# Side-chain replacements in a nanobody against a fungal thioredoxin

The target is a fungal thioredoxin, a small redox protein with a conserved active-site cysteine pair.

Target sequence: MVKVLSTKKEWDELYDSGAKIAVDFFAEWCGPCKFISPYFAELSEKYPDITFVKIDVDSDELGPVAEELGISAMPTFKVFHKKKQVSELVGASKDKLKDLVDSLHSHE

The site comprises the loop residues E28, W29 and C30, the helical residues G31, P32, K34 and F35, and further loop stretches at V57–D58 and I71–M74. The binder is a nanobody, numbered sequentially along its chain.

Starting binder: DVQLVESGGGLVQAGGSLRVSCAASGRIDDSFIIGWFRQAPGKEREFVAAIILLDDSTYYADSVKGRFTISRDSAKNTVYLQMNSLKPEDTAVYYCAAKLEYLIGKPSNPSAYDYWGQGTQVTVSS

In silico complex, binder last:
């Protein structure tokens, strides 16, 4: 299951843990976001070493986090490990999203 | 490039109805959101309604819900705003605008829209 984060505290605790994190930055009105979301959830079941979360760019608390991270188009996927952004993908390509997740999975 | 042209504005009595149109041309397709905004003298431009061209989902400002309906005719690349039960406070210049749905920015935020029409005046007399 993919959790939609609702508070900055949730984000900070997850980020500060140093975990492998895959983030789907989305908006409710974004068509390509809706297309790719089920596949993101499917991937979450295949990579238990990665925490998959979603952030709504229109969220009062997390919109500023998305802005700080430079989100300008959707969907944007960012992957983090050890408190650093490892890579990112802009757009709704299933193949590229799989590659992004694989690279995080293999990241040391 | 996207070009937007509004038409159909005019003078109408309170309680009356009016339909304004937004004709879109150029590089417009279903990846756009079309919004209607309005601006009364001395006031900031405010959101009225938006339609997501991909799936025809619609959004409305609270002040117009139940009175205004946004719709489109995809064959003519035209978006309509049907305004019923008009009030004097609906008096404004009405603008249509377009934004790409995958770019950040709420459909209700005028700063998120990159393309704007020149506007059509709607005047509601009491």
């Amino acid at each position: 299951m993919v959790k939609v984060l609702s508070t900055k505290k949730e984000w900070d605790e997850l980020y500060d843990s140093g975990a492998k994190i895959a983030v789907d930055f989305f908006a409710e009105w974004c068509g390509p976001c809706k297309f790719i979301s089920p596949y993101f959830a499917e991937l979450s079941e295949k990579y238990p070493d990665i925490t998959f979360v979603k952030i709504d760019v229109d969220s009062d608390e997390l919109g500023p986090v998305a802005e700080e991270l430079g989100i300008s188009a959707m969907p944007t996927f960012k992957v983090f490990h050890k408190k650093k952004q490892v890579s990112e993908l802009v757009g709704a390509s299933k193949d590229k999203l799989k590659d992004l997740v694989d690279s995080l999975h293999s990241h040391e | 490039d996207v070009q937007l042209v509004e038409s159909g504005g005019g003078l109408v009595q309170a309680g009356g109805s009016l339909r304004v149109s937004c004709a879109a041309s150029g590089r417009i397709d279903d990846s756009f959101i079309i919004g209607w905004f309005r601006q009364a003298p001395g006031k900031e431009r405010e959101f009225v309604a938006a339609i997501i061209l991909l799936d025809d989902s619609t959004y409305y400002a609270d002040s117009v819900k139940g009175r205004f309906t946004i719709s489109r005719d995809s064959a003519k690349n035209t978006v309509y705003l049907q305004m019923n039960s008009l009030k004097p406070e609906d008096t404004a210049v009405y603008y249509c605008a377009a934004k790409l749905e995958y770019l950040i920015g709420k459909p209700s935020n005028p700063s998120a829209y990159d393309y704007w029409g020149q506007g059509t005046q709607v005047t509601v007399s009491s």

All structures and outcomes here come from computation, with nothing measured at the bench. Each mutant is built on, and compared with, the best design so far, which I call the working design.

## G105S

Binder G105, in CDR3, only grazes target W29. On this prediction, G105S would make binding much weaker. No reliable pose emerges. Glycine takes little room and allows unusual backbone angles, and the loop may need either property.

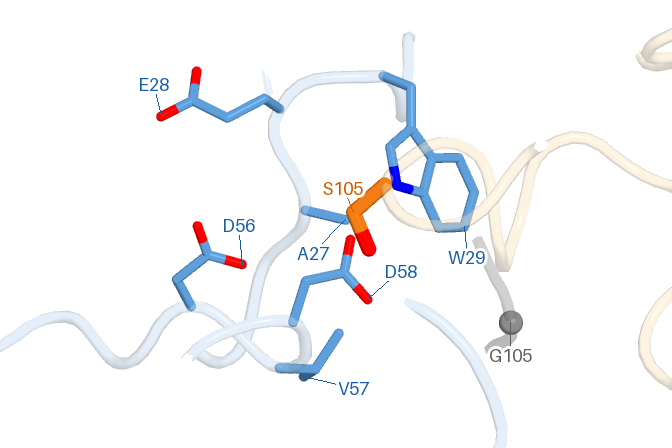
G105S overlaid on the working design's pose near target W29, V57 and D58, with the old side chain gray, the new one orange and target residues blue. Dashes in these pictures mark polar contacts in a single prediction; some don't hold up in repeat predictions, and the text doesn't count them.

## Y59K and L103A

Binder Y59, in CDR2, brushes target W29, while L103, in CDR3, lightly touches W29 and S72–M74. If both replacements are introduced, binding is expected to weaken sharply. The complex cannot be modelled with confidence. Each strips away hydrophobic surface near W29, so either could be responsible.

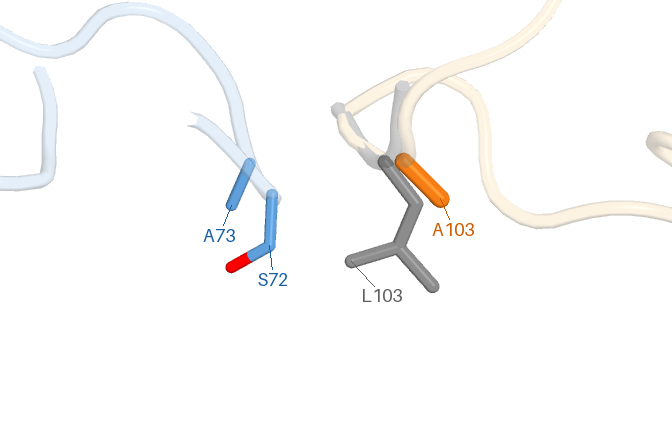
L103A beside target S72 and A73.

## E101F

Binder E101, in CDR3, hydrogen-bonds to the backbone of target G31 and rests against P32. The computed call for E101F is binding greatly weakened relative to the working design. There is no dependable pose. Phenylalanine cannot make that hydrogen bond, and its ring may crowd the start of the target helix.

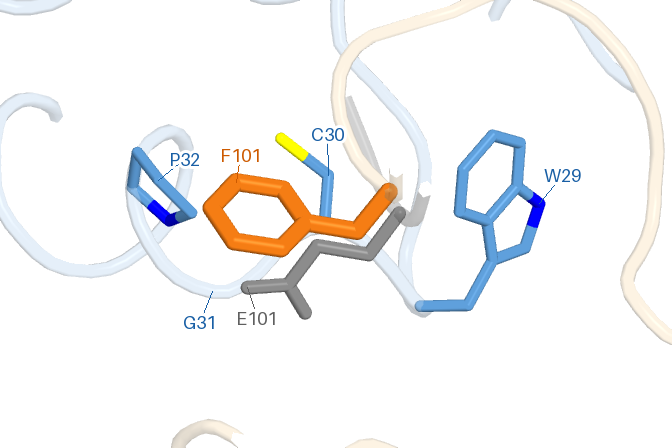
E101F with target W29, C30, G31 and P32.

## I104V and P107R

In CDR3, binder I104 packs against target V57, I71 and S72 and shares a backbone hydrogen bond with S72. Binder P107 lies against target W29. For this mutant, predicted binding strength shrinks dramatically. Its placement on the target is uncertain. Valine removes one carbon, whereas arginine swaps a rigid ring for a flexible, charged chain, but this pair cannot separate their effects.

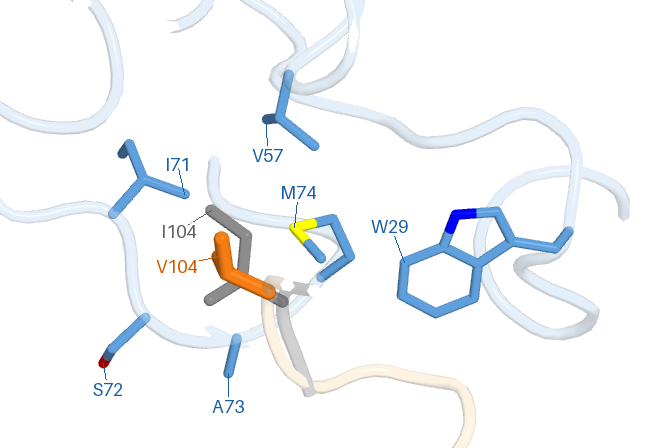
I104V among target V57, I71, S72 and M74.

## I33F and L103W

Binder I33, in CDR1, packs against target W29, and binder L103 skims W29 and S72–M74. Compared with the working design, the modelled binding outcome is a heavy loss. No convincing pose is found. One or both of the larger aromatic side chains may overfill the space around W29.

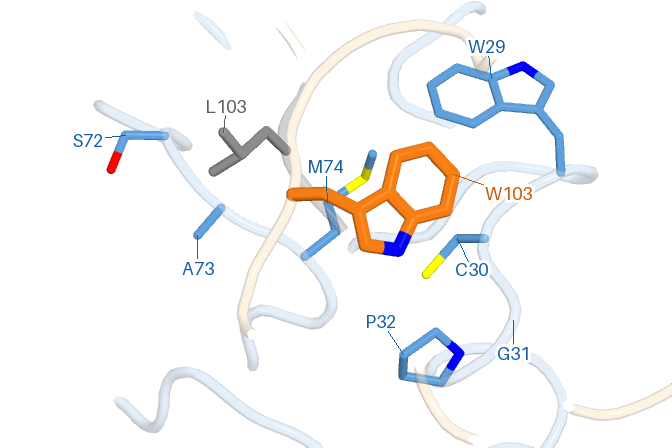
L103W near target W29, P32 and S72–M74.

## G105W

Binder G105 has no side chain and only marginal contact with target W29. At a quick pass, G105W seems to hurt predicted binding badly. It yields no trustworthy pose. Since little serine fares poorly too, I suspect the loop needs glycine's backbone freedom or has no room for a side chain.

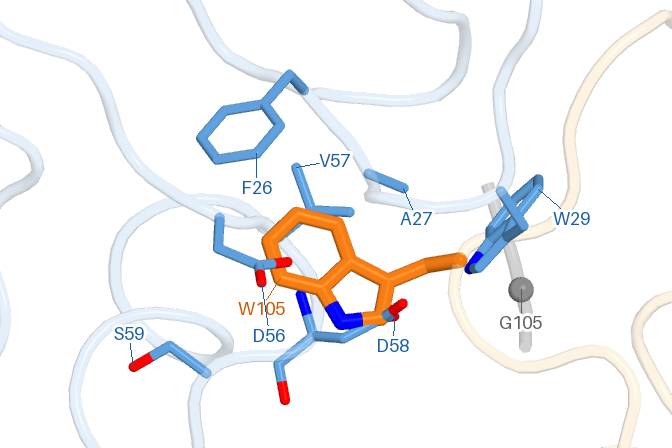
G105W overlaid on the working design's pose near target W29 and D56–D58.

## K99G and I104E

Binder K99, in CDR3, scarcely reaches target W29, while binder I104 sits against V57, I71 and S72. On this prediction, K99G with I104E would make binding far weaker. The pose is unresolved. Burying a carboxylate against a greasy patch is usually costly, though the new glycine could also loosen CDR3.

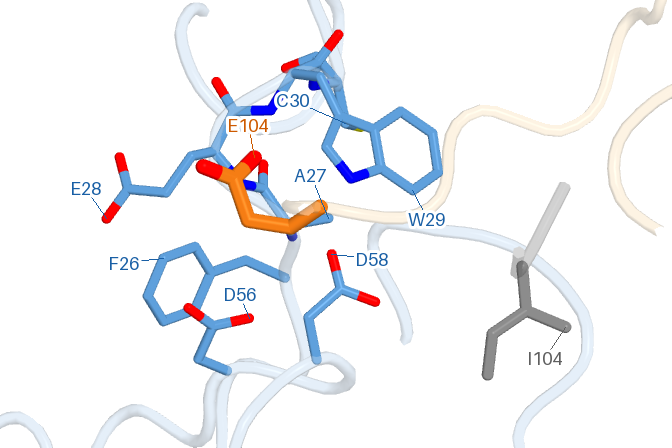
I104E overlaid on the working design's pose, with target W29, D56 and D58.

## Y102M and L103V

Binder Y102, in CDR3, forms a backbone-to-backbone hydrogen bond with target M74, and its neighbor L103 lightly touches W29 and S72–M74. If these replacements are introduced, binding is predicted to weaken. M102 keeps the hydrogen bond, V103 keeps the light contacts, and binder E101 now also meets target C30. These contacts do not explain the decline.

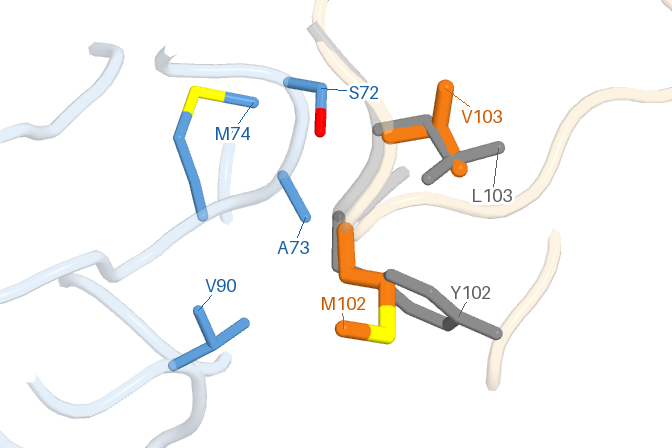
Y102M and L103V with target S72, A73, M74 and V90.

## Y59I and P107N

Binder Y59 sits at the fringe of target W29, while binder P107 presses against it. The computed call for this pair is binding much weakened relative to the working design. No pose can be trusted. Tyrosine and proline rings both suit a tryptophan neighbor, and losing either might matter.

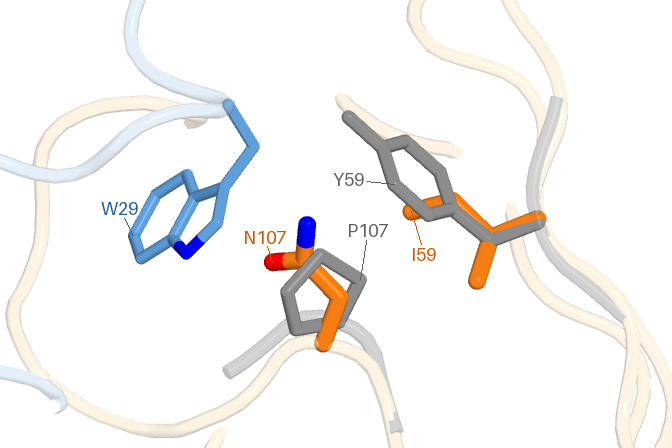
Y59I and P107N overlaid on the working design's pose beside target W29.

## L103I and I104Y

Binder L103 grazes target W29 and S72–M74, and binder I104 nestles against V57, I71 and S72. For this mutant, the expected strength of binding drops steeply. The model cannot place it confidently. Tyrosine may be too large for the patch, or isoleucine's branching may disturb the adjoining backbone.

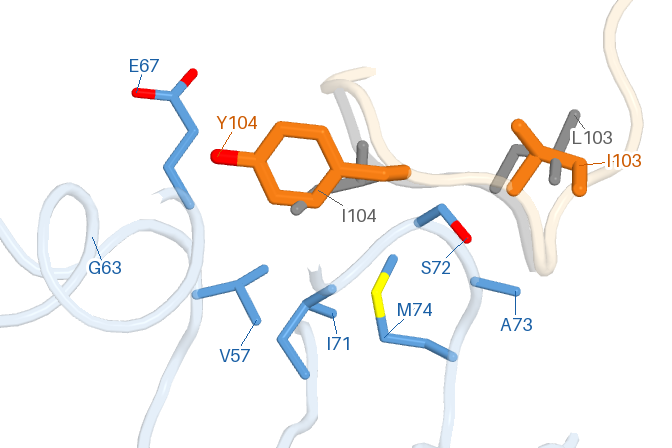
L103I and I104Y near target V57 and I71–M74.

## I104V

Here the only change is at binder I104, which contacts target V57, I71 and S72. The predicted binding outcome, with the working design as the point of comparison, is a gain.

V104 keeps the backbone hydrogen bond to target S72 and the packing with I71 and S72, but trades V57 for M74. The shorter side chain probably seats more comfortably along this loop. The result also points to P107R as the problem in the earlier pairing. I104V joins the working design.

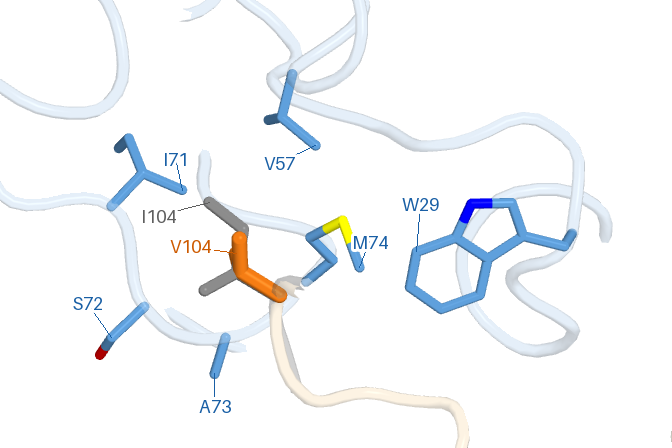
I104V with target V57, I71, S72 and M74.

## Y102S and K106R

Binder Y102 bonds through its backbone to target M74, and binder K106, in CDR3, leans on target D58. At a quick pass, the pair seems binding-neutral in the model.

S102 preserves the backbone bond, R106 adds a salt bridge and a hydrogen bond to the backbone of target D58, and binder E101 gains contact with target C30. The effects may cancel, or both may be small. Neither replacement is kept from this mutant.

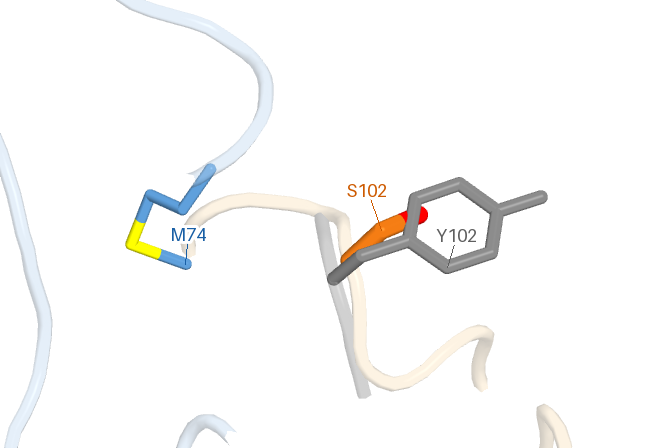
Y102S beside target M74.

## E101I

Binder E101 hydrogen-bonds to the backbone of target G31 and touches P32. On this prediction, E101I would make binding weaker. I101 packs against target C30 and P32, and binder I52 now packs against target W29, but the hydrogen bond is gone. As with phenylalanine, hydrophobic surface seems a poor substitute for a polar partner at G31.

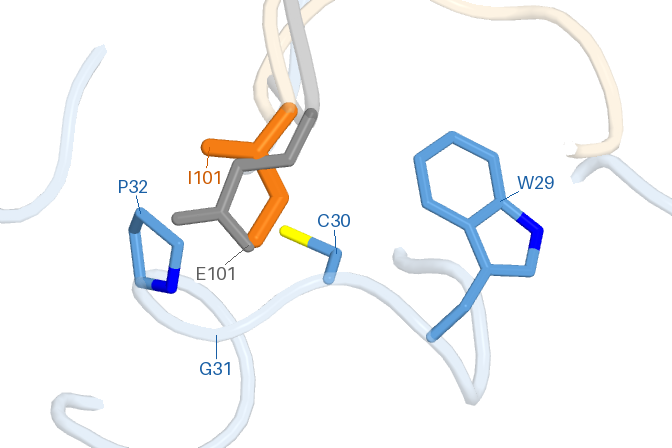
E101I next to target W29, C30, G31 and P32.

## I33T and K106T

Binder I33 rests on target W29, and binder K106 on target D58. If both become threonine, binding is expected to weaken severely. No credible pose results. Threonine offers W29 less hydrophobic surface and offers D58 neither reach nor positive charge, so either could account for it.

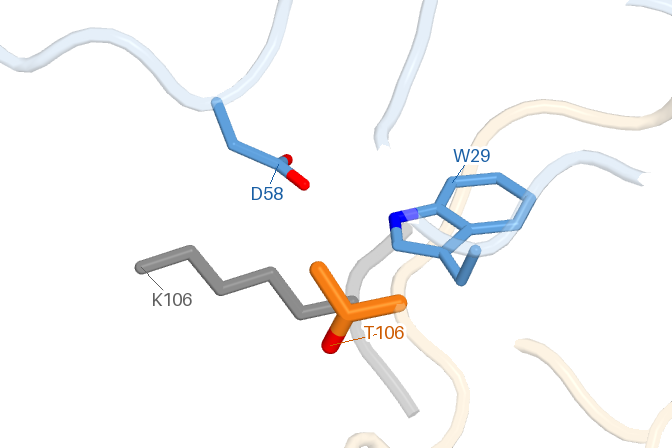
K106T with target W29 and D58.

## Y102R and V104A

Binder Y102 makes a backbone bond with target M74, while binder V104 bonds to S72 and packs against I71, S72 and M74. The computed call is binding greatly weakened relative to the working design. The docking arrangement is uncertain. Alanine may underfill the patch that valine occupies, although arginine at 102 could also contribute.

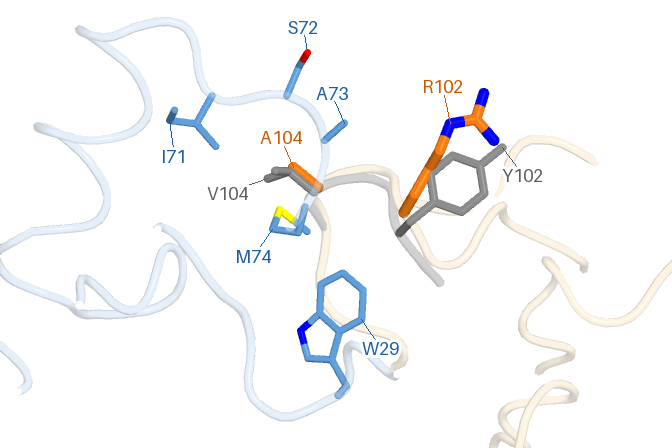
Y102R and V104A near target W29 and I71–M74.

## E101D and K106R

Binder E101 engages the backbone of target G31 and lies against P32, and binder K106 touches target D58. For this mutant, the predicted strength of binding grows.

D101 retains the G31 hydrogen bond but gives up target P32, which binder Y102 now packs against. R106 keeps the packing on target D58 and adds a salt bridge and a hydrogen bond to its backbone. A carboxylate suits the exposed amides at the start of a helix, and aspartate may serve with less flexibility to freeze out. The pair alone cannot assign credit, and both replacements enter the working design.

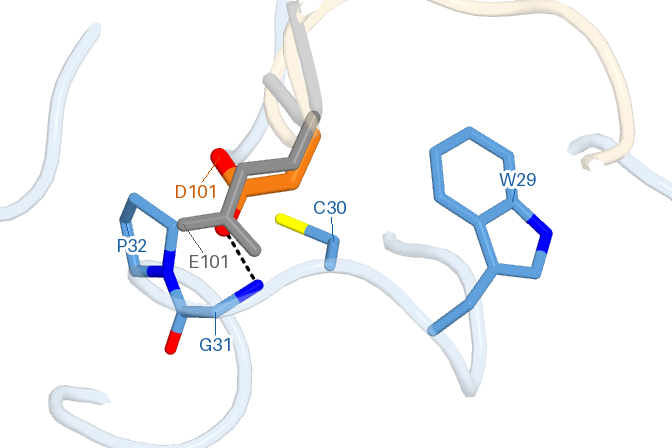
E101D with target W29, C30, G31 and P32.

## I52W

Binder I52, in CDR2, makes only glancing contact with target W29. Against the working design, the modelled binding outcome for I52W is a large loss.

W52 packs against target W29 and hydrogen-bonds to its backbone. However, binder L54 loses target G31, binder D55 loses its salt bridge with target K34, and binder D101 loses its bond to G31. The bulky ring probably levers the nanobody away from the helix.

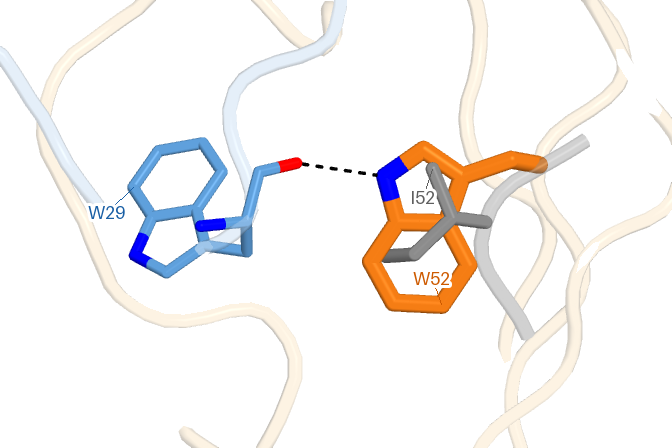
I52W beside target W29.

## R106K

Binder R106 engages target D58 through packing, a salt bridge and a hydrogen bond to its backbone. At a quick pass, restoring lysine seems neutral for predicted binding.

K106 retains only the packing, so arginine's extra polar contacts appear to be worth little, perhaps because water competes for them. That makes E101D the likelier source of the earlier pair's gain. The working design keeps R106.

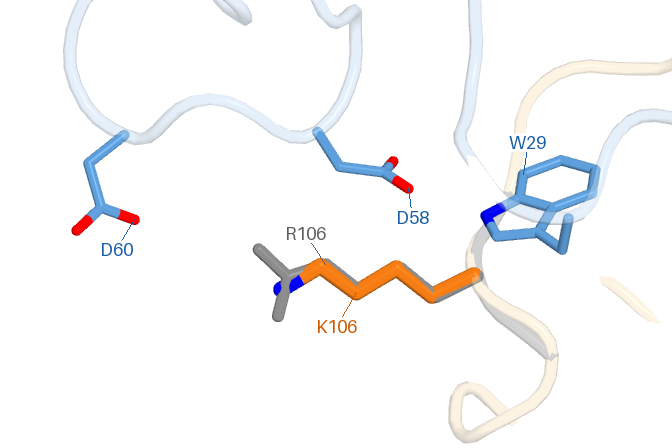
R106K near target W29, D58 and D60.

## L54F

Binder L54, in CDR2, packs against target G31. On this prediction, L54F would make binding stronger. F54 keeps G31 and also reaches target K34. A flat ring can plausibly cover both the surface that glycine leaves open and lysine's hydrocarbon stem. L54F is carried forward.

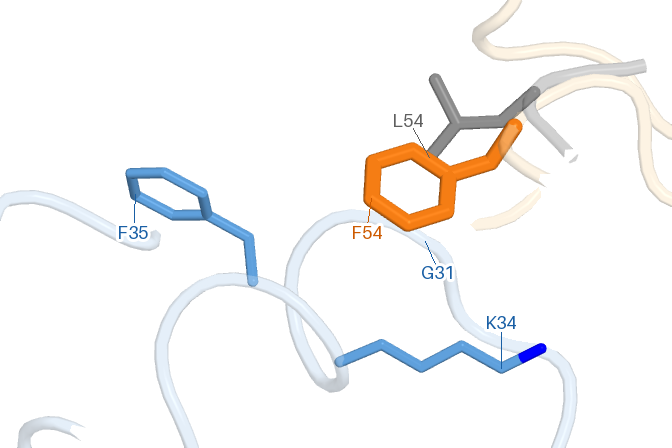
L54F with target G31, K34 and F35.

## What this thioredoxin wants from a binder

The best design overall carries L54F, E101D, I104V and K106R. Its interface is modelled with confidence, and its predicted binding is far better than that of the starting nanobody.

Final binder: DVQLVESGGGLVQAGGSLRVSCAASGRIDDSFIIGWFRQAPGKEREFVAAIILFDDSTYYADSVKGRFTISRDSAKNTVYLQMNSLKPEDTAVYYCAAKLDYLVGRPSNPSAYDYWGQGTQVTVSS

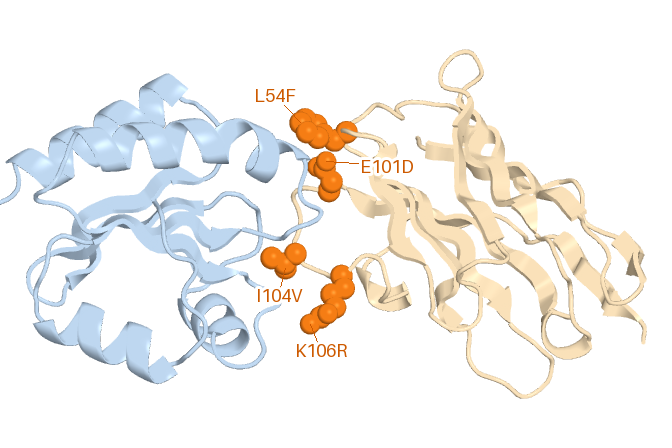
The whole final complex, with the target pale blue, the binder pale orange and the side chains that differ from the start as orange spheres.

Around target W29, the predictions favor keeping binder I33, Y59 and P107, which all pack against it in the final model. These positions were changed only in pairs, so the evidence is strongest for P107, whose partner I104V helps alone. Nearby, avoid tryptophan at binder 52 and keep glycine at 105.

At the target helix, they favor an acidic residue at binder 101, probably aspartate, to hydrogen-bond with the G31 backbone, and disfavor isoleucine or phenylalanine there. The aromatic ring belongs at binder 54, over target G31 and K34, alongside the salt bridge from binder D55 to K34.

Along target I71–M74, the favored models keep backbone hydrogen bonds from binder 102 to M74 and from binder 104 to S72, with Y102 against target P32 and L103 against A73. Position 104 appears to want a compact, branched hydrophobe, with valine ahead of isoleucine. Alanine, glutamate and tyrosine look risky there, though each came with another replacement.

Beside target D58, lysine and arginine at binder 106 are predicted to serve about equally, and the final model keeps R106's packing and hydrogen bond without the salt bridge. Overall, the predictions favor modest adjustments of fit that preserve the hydrogen bonds to the target's backbone, and disfavor extra bulk around W29.